Designing a minibinder for a lichenan-specific phosphotransferase IIA component

How can a small protein cover exposed hydrophobic side chains while satisfying the charged and polar groups beside them? That was the problem posed by a helical face of the lichenan-specific phosphotransferase enzyme IIA component from Clostridia, where methionine, isoleucine and alanine lie among glutamates and histidines. Every structure here, and every gain, loss or lack of effect, was estimated by computation rather than measured.

Target sequence: MNAVEKSMEIIAYGGEGKSLSMMAIQKAREGSFEEAGELLRQAHEAIVKCHQCHSELLFYDAERQDLQVSMLLVHAADHLTSADMTEAMAEEMIHLYKAVREEKKHV

Starting 72-residue binder: MSRELREIVETGKATPVALAKAWKEIVDAGEIDQDDVEILIEVAEKQLEEDDENGLDVDFYRILIVELKQLQ

At the start, binder helices 2 and 4 closed around the target's Met8, while the loop before helix 4 lay against target Lys18, Ser19 and Met23. Below, residues belong to the binder unless assigned to the target. Each candidate was made from, and compared with, the best design so far, called the baseline.

1. Changing Pro16 to Met, Val17 to Leu and Ile63 to Tyr was predicted to weaken binding greatly. Early in helix 2, Pro16 and Val17 had rested on target Ala12 and Glu16, while Ile63 in helix 4 covered target Met8 and Ile11. The candidate had no reliable placement on the target. All the replacements were larger, so crowding is a possible cause.

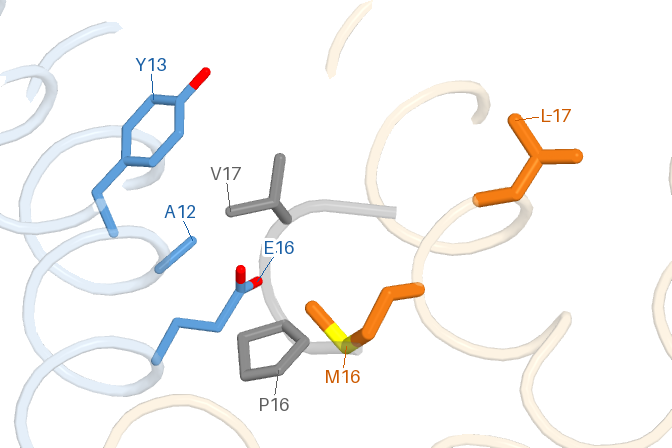
Pro16 to Met and Val17 to Leu are overlaid on the earlier pose, with old side chains gray, new ones orange, and target Ala12, Tyr13 and Glu16 blue. Only one of the repeated predictions is pictured each time, with dashes for its possible hydrogen bonds; the text counts only contacts that most of the models share.

2. The combination of Lys24 to Ile, Asp28 to Arg and Glu50 to Val ranked lower. In helix 2, it removed the like-charge pairing of Asp28 with target Glu5, but also Lys24's salt bridge to that glutamate. No new side chain made a lasting contact, including Val50 in helix 3. The binder shifted and lost hydrogen bonds to target Glu16, which may have outweighed any relief from repulsion.

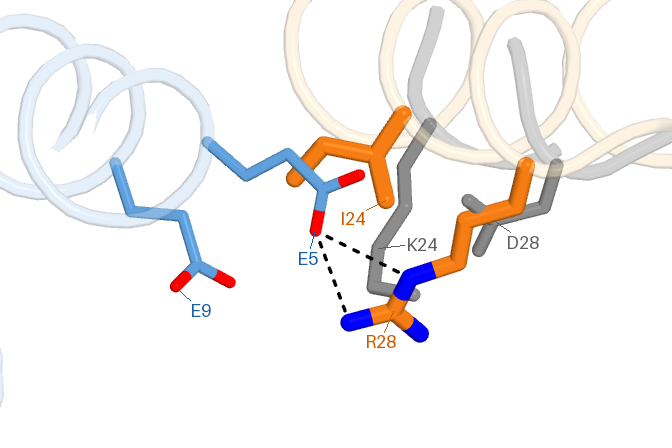
Lys24 to Ile and Asp28 to Arg appear with target Glu5 and Glu9.

3. Phe60 to Ser was predicted to strengthen binding. The ring in helix 4 had lain against target Met8, Ile11 and Ala12, of which serine kept only Ile11, and the backbone of Asn54 gained a hydrogen bond to target Gln26. A smaller side chain may have let the binder settle more comfortably. This candidate became the baseline.

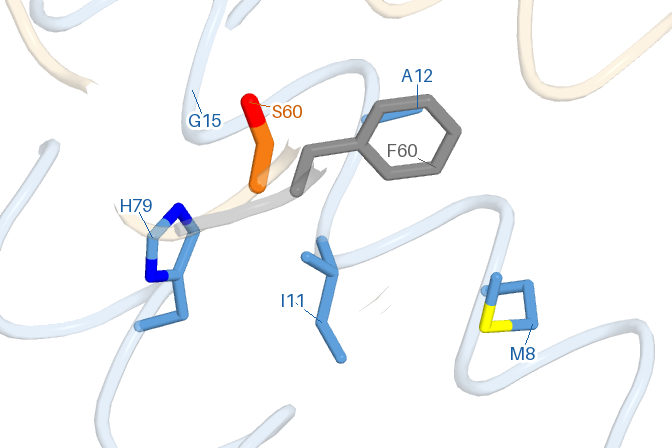
Phe60 to Ser is shown among target Met8, Ile11, Ala12, Gly15 and His79.

4. With Leu56 to Gln, Asp59 to Pro and Glu67 to Met, the design ranked far lower. Leu56 in the loop had touched target Met23. In helix 4, Asp59 had hydrogen-bonded to target His75 and His79, and Glu67 had leaned on target Met8. No dependable complex emerged. Proline cannot replace those hydrogen bonds, although its share of the loss is unknown.

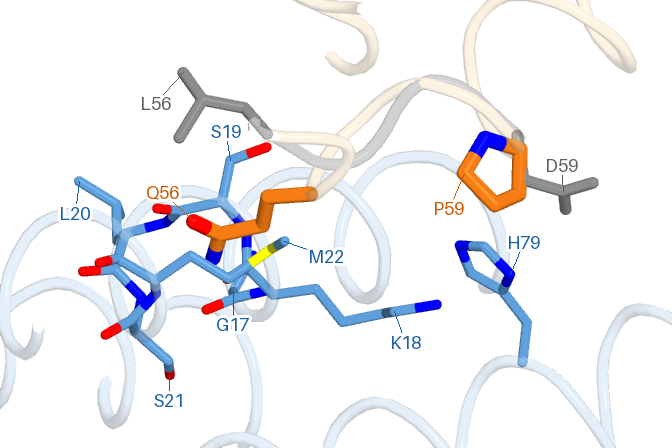
Leu56 to Gln and Asp59 to Pro are laid onto the earlier pose near target Lys18, Ser19, Met22 and His79.

5. Val17 to Asn, Trp23 to Tyr and Leu56 to Met were together predicted to be very harmful. Val17 had fitted against target Ala12, Tyr13 and Glu16, Trp23 in helix 2 had spanned target Val4, Glu5 and Met8, and Leu56 had met target Met23. The binder's position became uncertain, perhaps because a polar amide and a smaller ring covered this surface poorly.

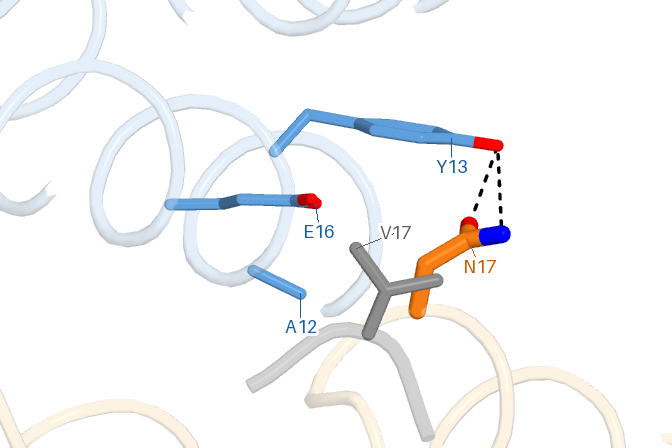
Val17 to Asn is drawn beside target Ala12, Tyr13 and Glu16.

6. A candidate carrying Val43 to Leu, Lys46 to Ser and Ser60 to Phe ranked much lower. It could not be placed with confidence. Restoring phenylalanine beside target Ile11 undid the earlier gain, but the starting design had accommodated that ring. The other changes, at helix 3 positions without steady target contacts, may therefore have contributed through the binder's own fold.

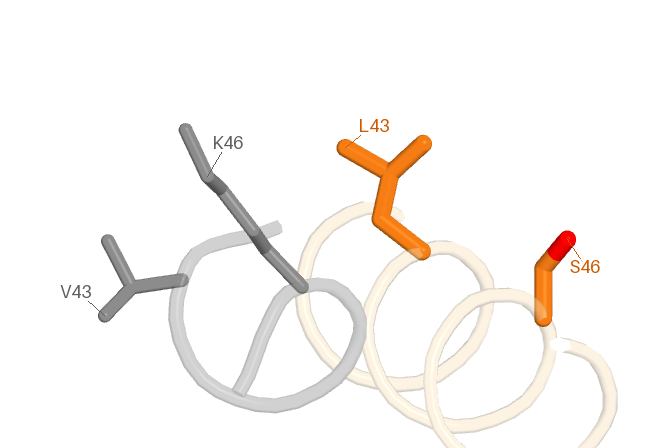
Val43 to Leu and Lys46 to Ser are overlaid on the earlier pose, with no target residue near enough to draw.

7. On its own, Leu56 to Gln was predicted to weaken binding sharply. Leucine had made a hydrophobic contact with target Met23, and with glutamine no convincing arrangement was found. This suggests that the loop needed a nonpolar anchor, and that this change could have sufficed to sink candidate 4.

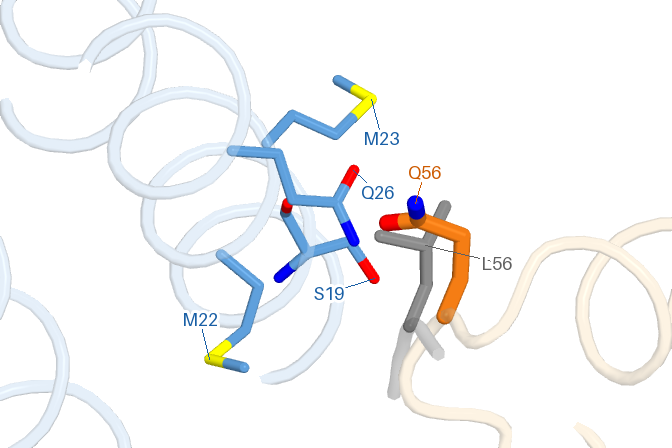
Leu56 to Gln appears with target Ser19, Met22, Met23 and Gln26.

8. Changing Pro16 to Ala, Asp57 to His and Glu67 to Ile left the design ranked far lower. Asp57 in the loop had formed a salt bridge with target Lys18 and a backbone hydrogen bond to target Ser19. The binder now sat differently, with His57 merely grazing target Glu92. Position 16 lost touch with target Ala12 and Glu16, as did position 67 with target Met8.

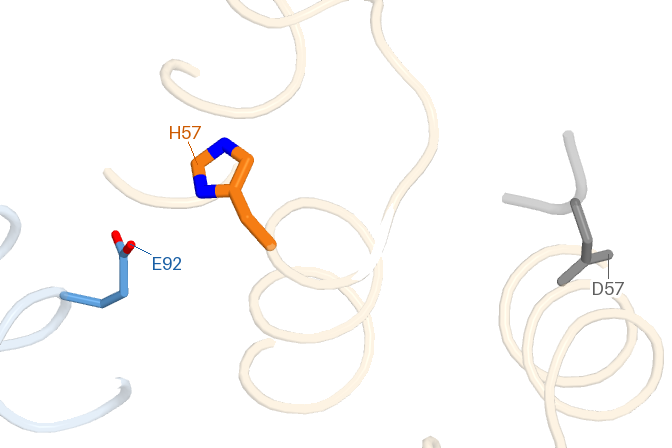
Asp57 to His is shown near target Glu92, with the old binder laid onto the new pose.

9. Ala20 to Thr, Ile63 to Thr and Glu67 to Gln were jointly predicted to be helpful. In helix 2, Thr20 pressed against target Met8 and Ala12, which alanine had only brushed. Thr63 touched target Met8 and Ile11 and hydrogen-bonded to target His75, while Gln67 stayed on target Met8. Asp57 also settled onto target Gly15. Closer packing and less negative charge near an acidic helix may both have helped. All three changes were carried forward.

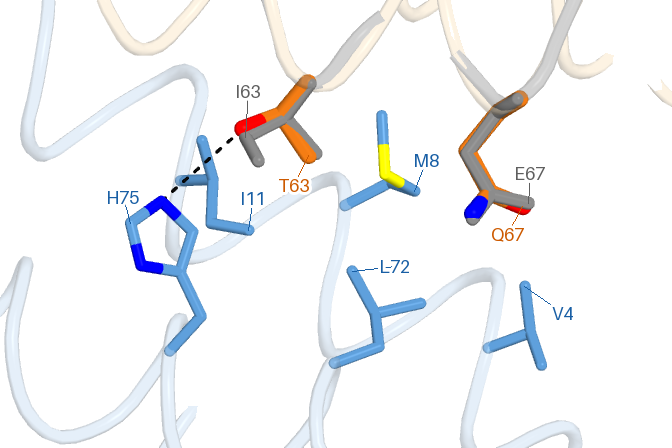
Ile63 to Thr and Glu67 to Gln are drawn with target Val4, Met8, Ile11, Leu72 and His75.

10. With Ala18 to Pro, Val27 to Lys and Asp28 to His, all in helix 2, the design ranked higher. Lys27 formed a salt bridge with target Glu5, which valine had scarcely reached, and His28 replaced a repelling charge with a hydrogen bond to the same glutamate. Pro18 only skimmed target Glu16. Elsewhere, Ser60 gained a hydrogen bond to the backbone of target Ile11, while Thr63 lost its bond to target His75 and Asp57 its packing against target Lys18. Better charge pairing is a plausible explanation, though no change was isolated. All three entered the baseline.

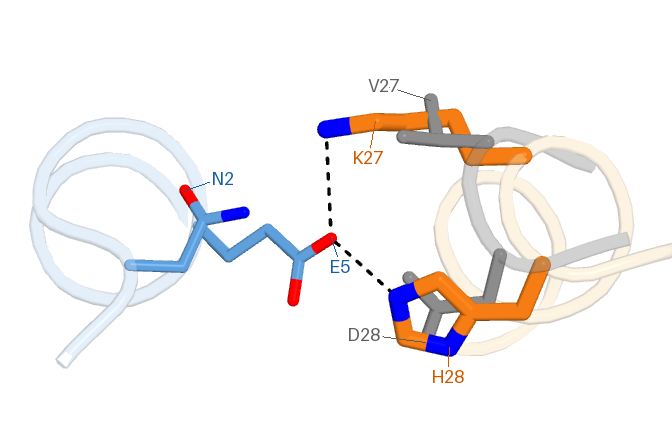
Asp28 to His and Val27 to Lys appear beside target Asn2 and Glu5.

11. Leu56 to Phe was predicted to weaken binding. The ring kept leucine's contacts with target Ser19 and Met23 and added target Met22 and Gln26, but Thr15 and Pro16 lost their hold on target Glu16. Extra bulk in the loop apparently came at the expense of fit elsewhere.

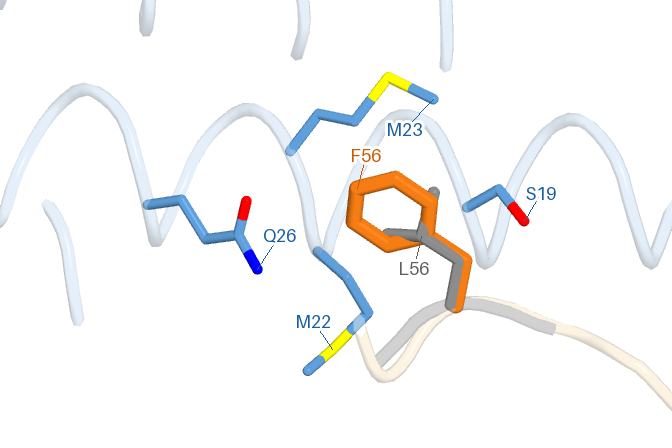
Leu56 to Phe is shown against target Ser19, Met22, Met23 and Gln26.

12. The single change of Asp57 to Asn ranked lower. Asparagine preserved the backbone hydrogen bond to target Ser19 and lay against target Lys18 instead of target Gly15, while Thr63 regained its bond to target His75. These contacts do not explain the decline, although a longer-range attraction between aspartate and the target's lysine may have been lost.

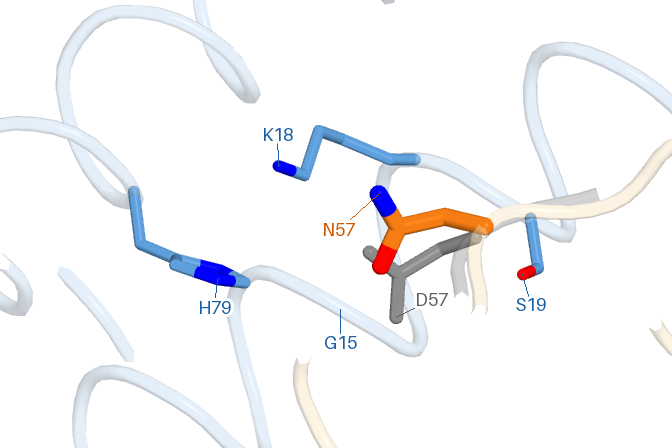
Asp57 to Asn is drawn with target Gly15, Lys18, Ser19 and His79.

13. Together, Lys21 to Glu, Leu56 to Phe and Leu64 to Glu were predicted to be severely harmful. Lys21 in helix 2 had lightly touched target Tyr13, and Leu64 in helix 4 had helped cover target Met8. No trustworthy pose remained. Phe56 was already unfavorable alone, and new negative charges near the acidic helix, including one at a hydrophobic contact, probably added to the cost.

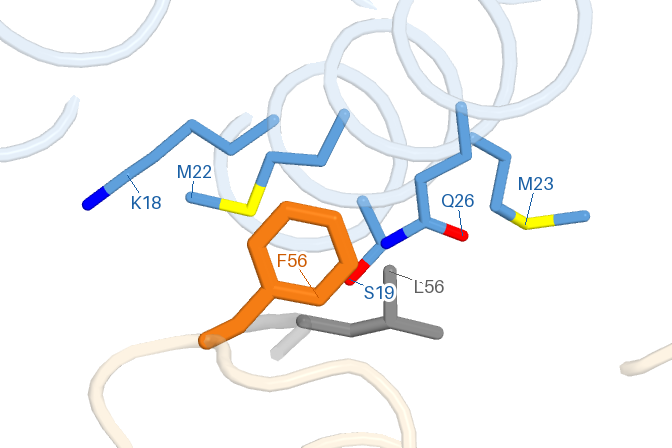
Leu56 to Phe is overlaid on the earlier pose beside target Lys18, Ser19, Met22, Met23 and Gln26.

14. The candidate with Lys24 to Met, His28 to Asp and Leu64 to Tyr ranked far lower. Met24 touched target Glu5 and Glu9 but could not keep lysine's salt bridge to the latter. Asp28 traded a hydrogen bond with target Glu5 for repulsion, while Tyr64 remained on target Met8. Thr15 also let go of target Glu16. These losses seem to have outweighed new contacts made by Asp57 and Thr63.

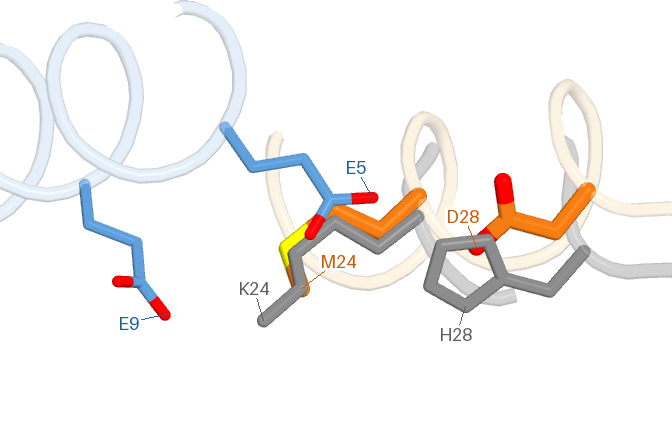
Lys24 to Met and His28 to Asp appear with target Glu5 and Glu9.

15. Changing Thr20 to Trp, Trp23 to Lys and Ser60 to Asn was predicted to weaken binding greatly. Thr20 and Trp23 had both covered target Met8, and Ser60 had bonded to the backbone of target Ile11. The candidate found no well-defined position. Crowding at 20 or 60 and loss of the broad ring at 23 are all possible causes.

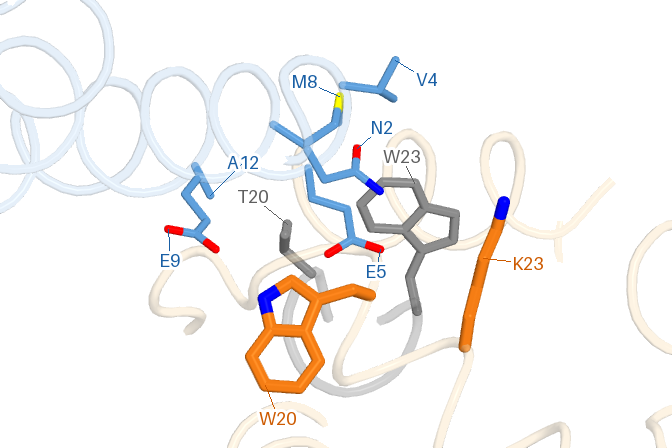
Trp23 to Lys and Thr20 to Trp are laid onto the earlier pose near target Val4, Glu5, Met8, Glu9 and Ala12.

16. Ser60 to Val was predicted to be harmful. Valine touched target Ile11 but had no hydroxyl to bond with its backbone. Asn54 lost its hydrogen bond to target Gln26, and Thr15 and Asp57 lost packing against target Glu16 and Gly15, respectively. Taken with the phenylalanine comparison, this suggests that a small polar side chain suited position 60 better than a bulkier hydrophobic one.

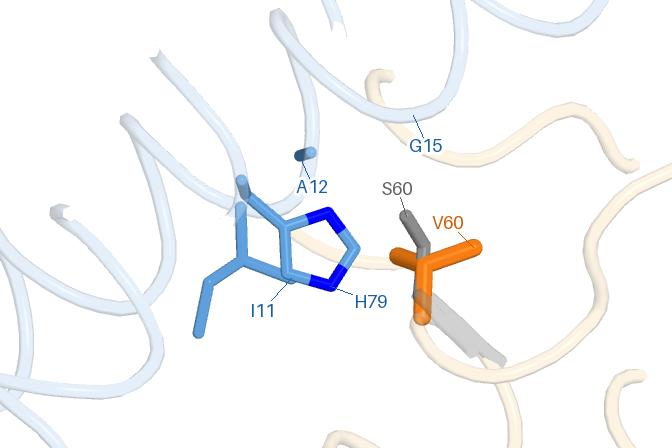
Ser60 to Val is shown among target Ile11, Ala12, Gly15 and His79.

17. Combining Gly55 to Tyr, Leu56 to Met and Ser60 to Asn gave a candidate that ranked much lower. In the loop, Tyr55 lost glycine's faint contact with target Met22, and position 56 moved from target Ser19 and Met23 to target Lys18 and Met22. Asn60 touched target Ile11 without serine's hydrogen bond. Helix 2 gained packing on target Glu9 but lost contacts with target Glu16, suggesting a slide into a poorer fit.

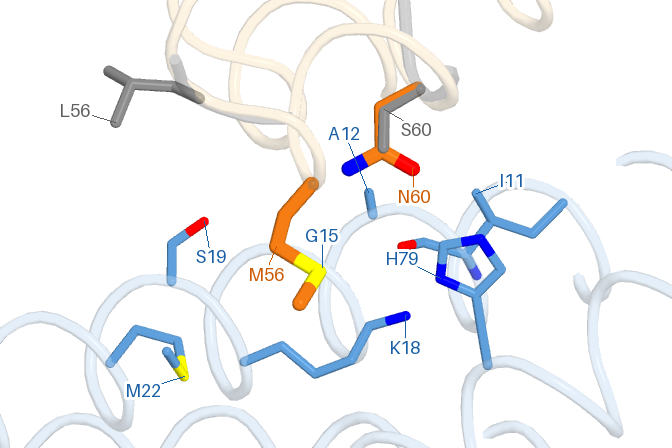
Leu56 to Met and Ser60 to Asn appear with target Ile11, Lys18, Ser19 and Met22, with the old binder laid onto the new pose.

18. Pro16 to Asn, Trp23 to Val and Leu56 to Gln were predicted to be highly harmful as a set. They reduced the nonpolar surface that had faced target Ala12, Met8 and Met23, respectively, and the bound arrangement became unreliable. Gln56 had caused a large drop alone, so this result says little about the other changes.

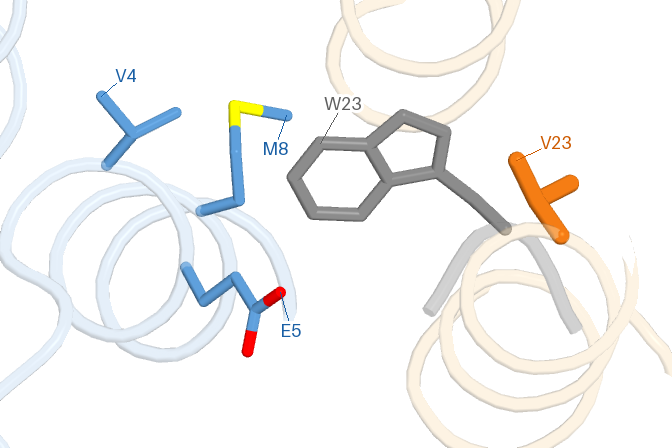
Trp23 to Val is overlaid on the earlier pose beside target Val4, Glu5 and Met8.

19. By itself, Pro16 to Asn ranked lower. Asparagine stayed against target Ala12 but left target Glu16, which also lost its hydrogen bonds from Thr15 and the Val17 backbone. Proline's rigid ring probably helped position the start of helix 2, where free backbone NH groups can receive a carboxylate.

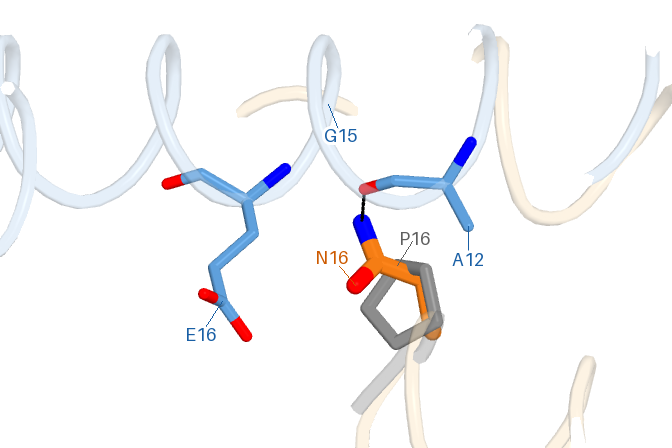
Pro16 to Asn is drawn with target Ala12, Gly15 and Glu16.

The best design overall was candidate 10, which ranked far higher than the start and had a confidently predicted interface. It carried Ala18 to Pro, Ala20 to Thr, Val27 to Lys, Asp28 to His, Phe60 to Ser, Ile63 to Thr and Glu67 to Gln.

Final sequence: MSRELREIVETGKATPVPLTKAWKEIKHAGEIDQDDVEILIEVAEKQLEEDDENGLDVDSYRTLIVQLKQLQ

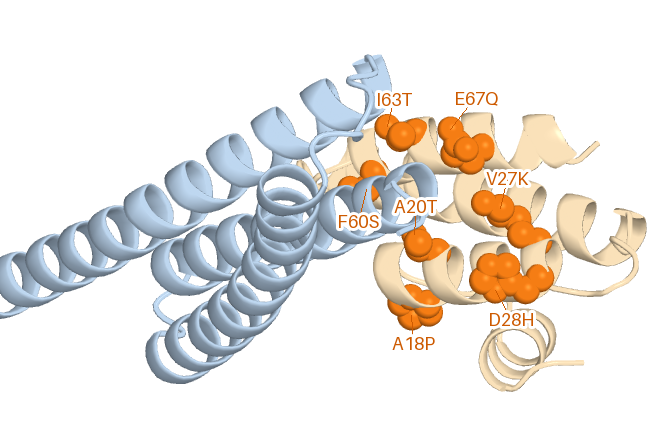
The whole final complex is shown with the target pale blue, the binder pale orange and the side chains that differ from the start as orange spheres.

Against this target, the predictions favored surrounding its Met8 with uncharged side chains: Trp23 and Leu64, joined by Thr20, Thr63 and Gln67. Beside that patch, they favored positive or hydrogen-bonding partners for target Glu5 and Glu9, supplied by Lys24, Lys27 and His28. Both preferences rest on grouped changes, as does the case for keeping Asp59 against target His75 and His79.

Single changes gave clearer guidance. The predictions favored rigid proline at 16, nonpolar but moderately sized leucine at 56 against target Met23, negatively charged aspartate at 57, and small, polar serine at 60 beside target Ile11. They disfavored glutamine or phenylalanine at 56, bulk at 60, and combinations that put acidic residues at 28 or 64. Above all, they favored keeping Thr15, Pro16 and Val17 seated around target Glu16: candidates that loosened this grip ranked lower even when they gained contacts elsewhere.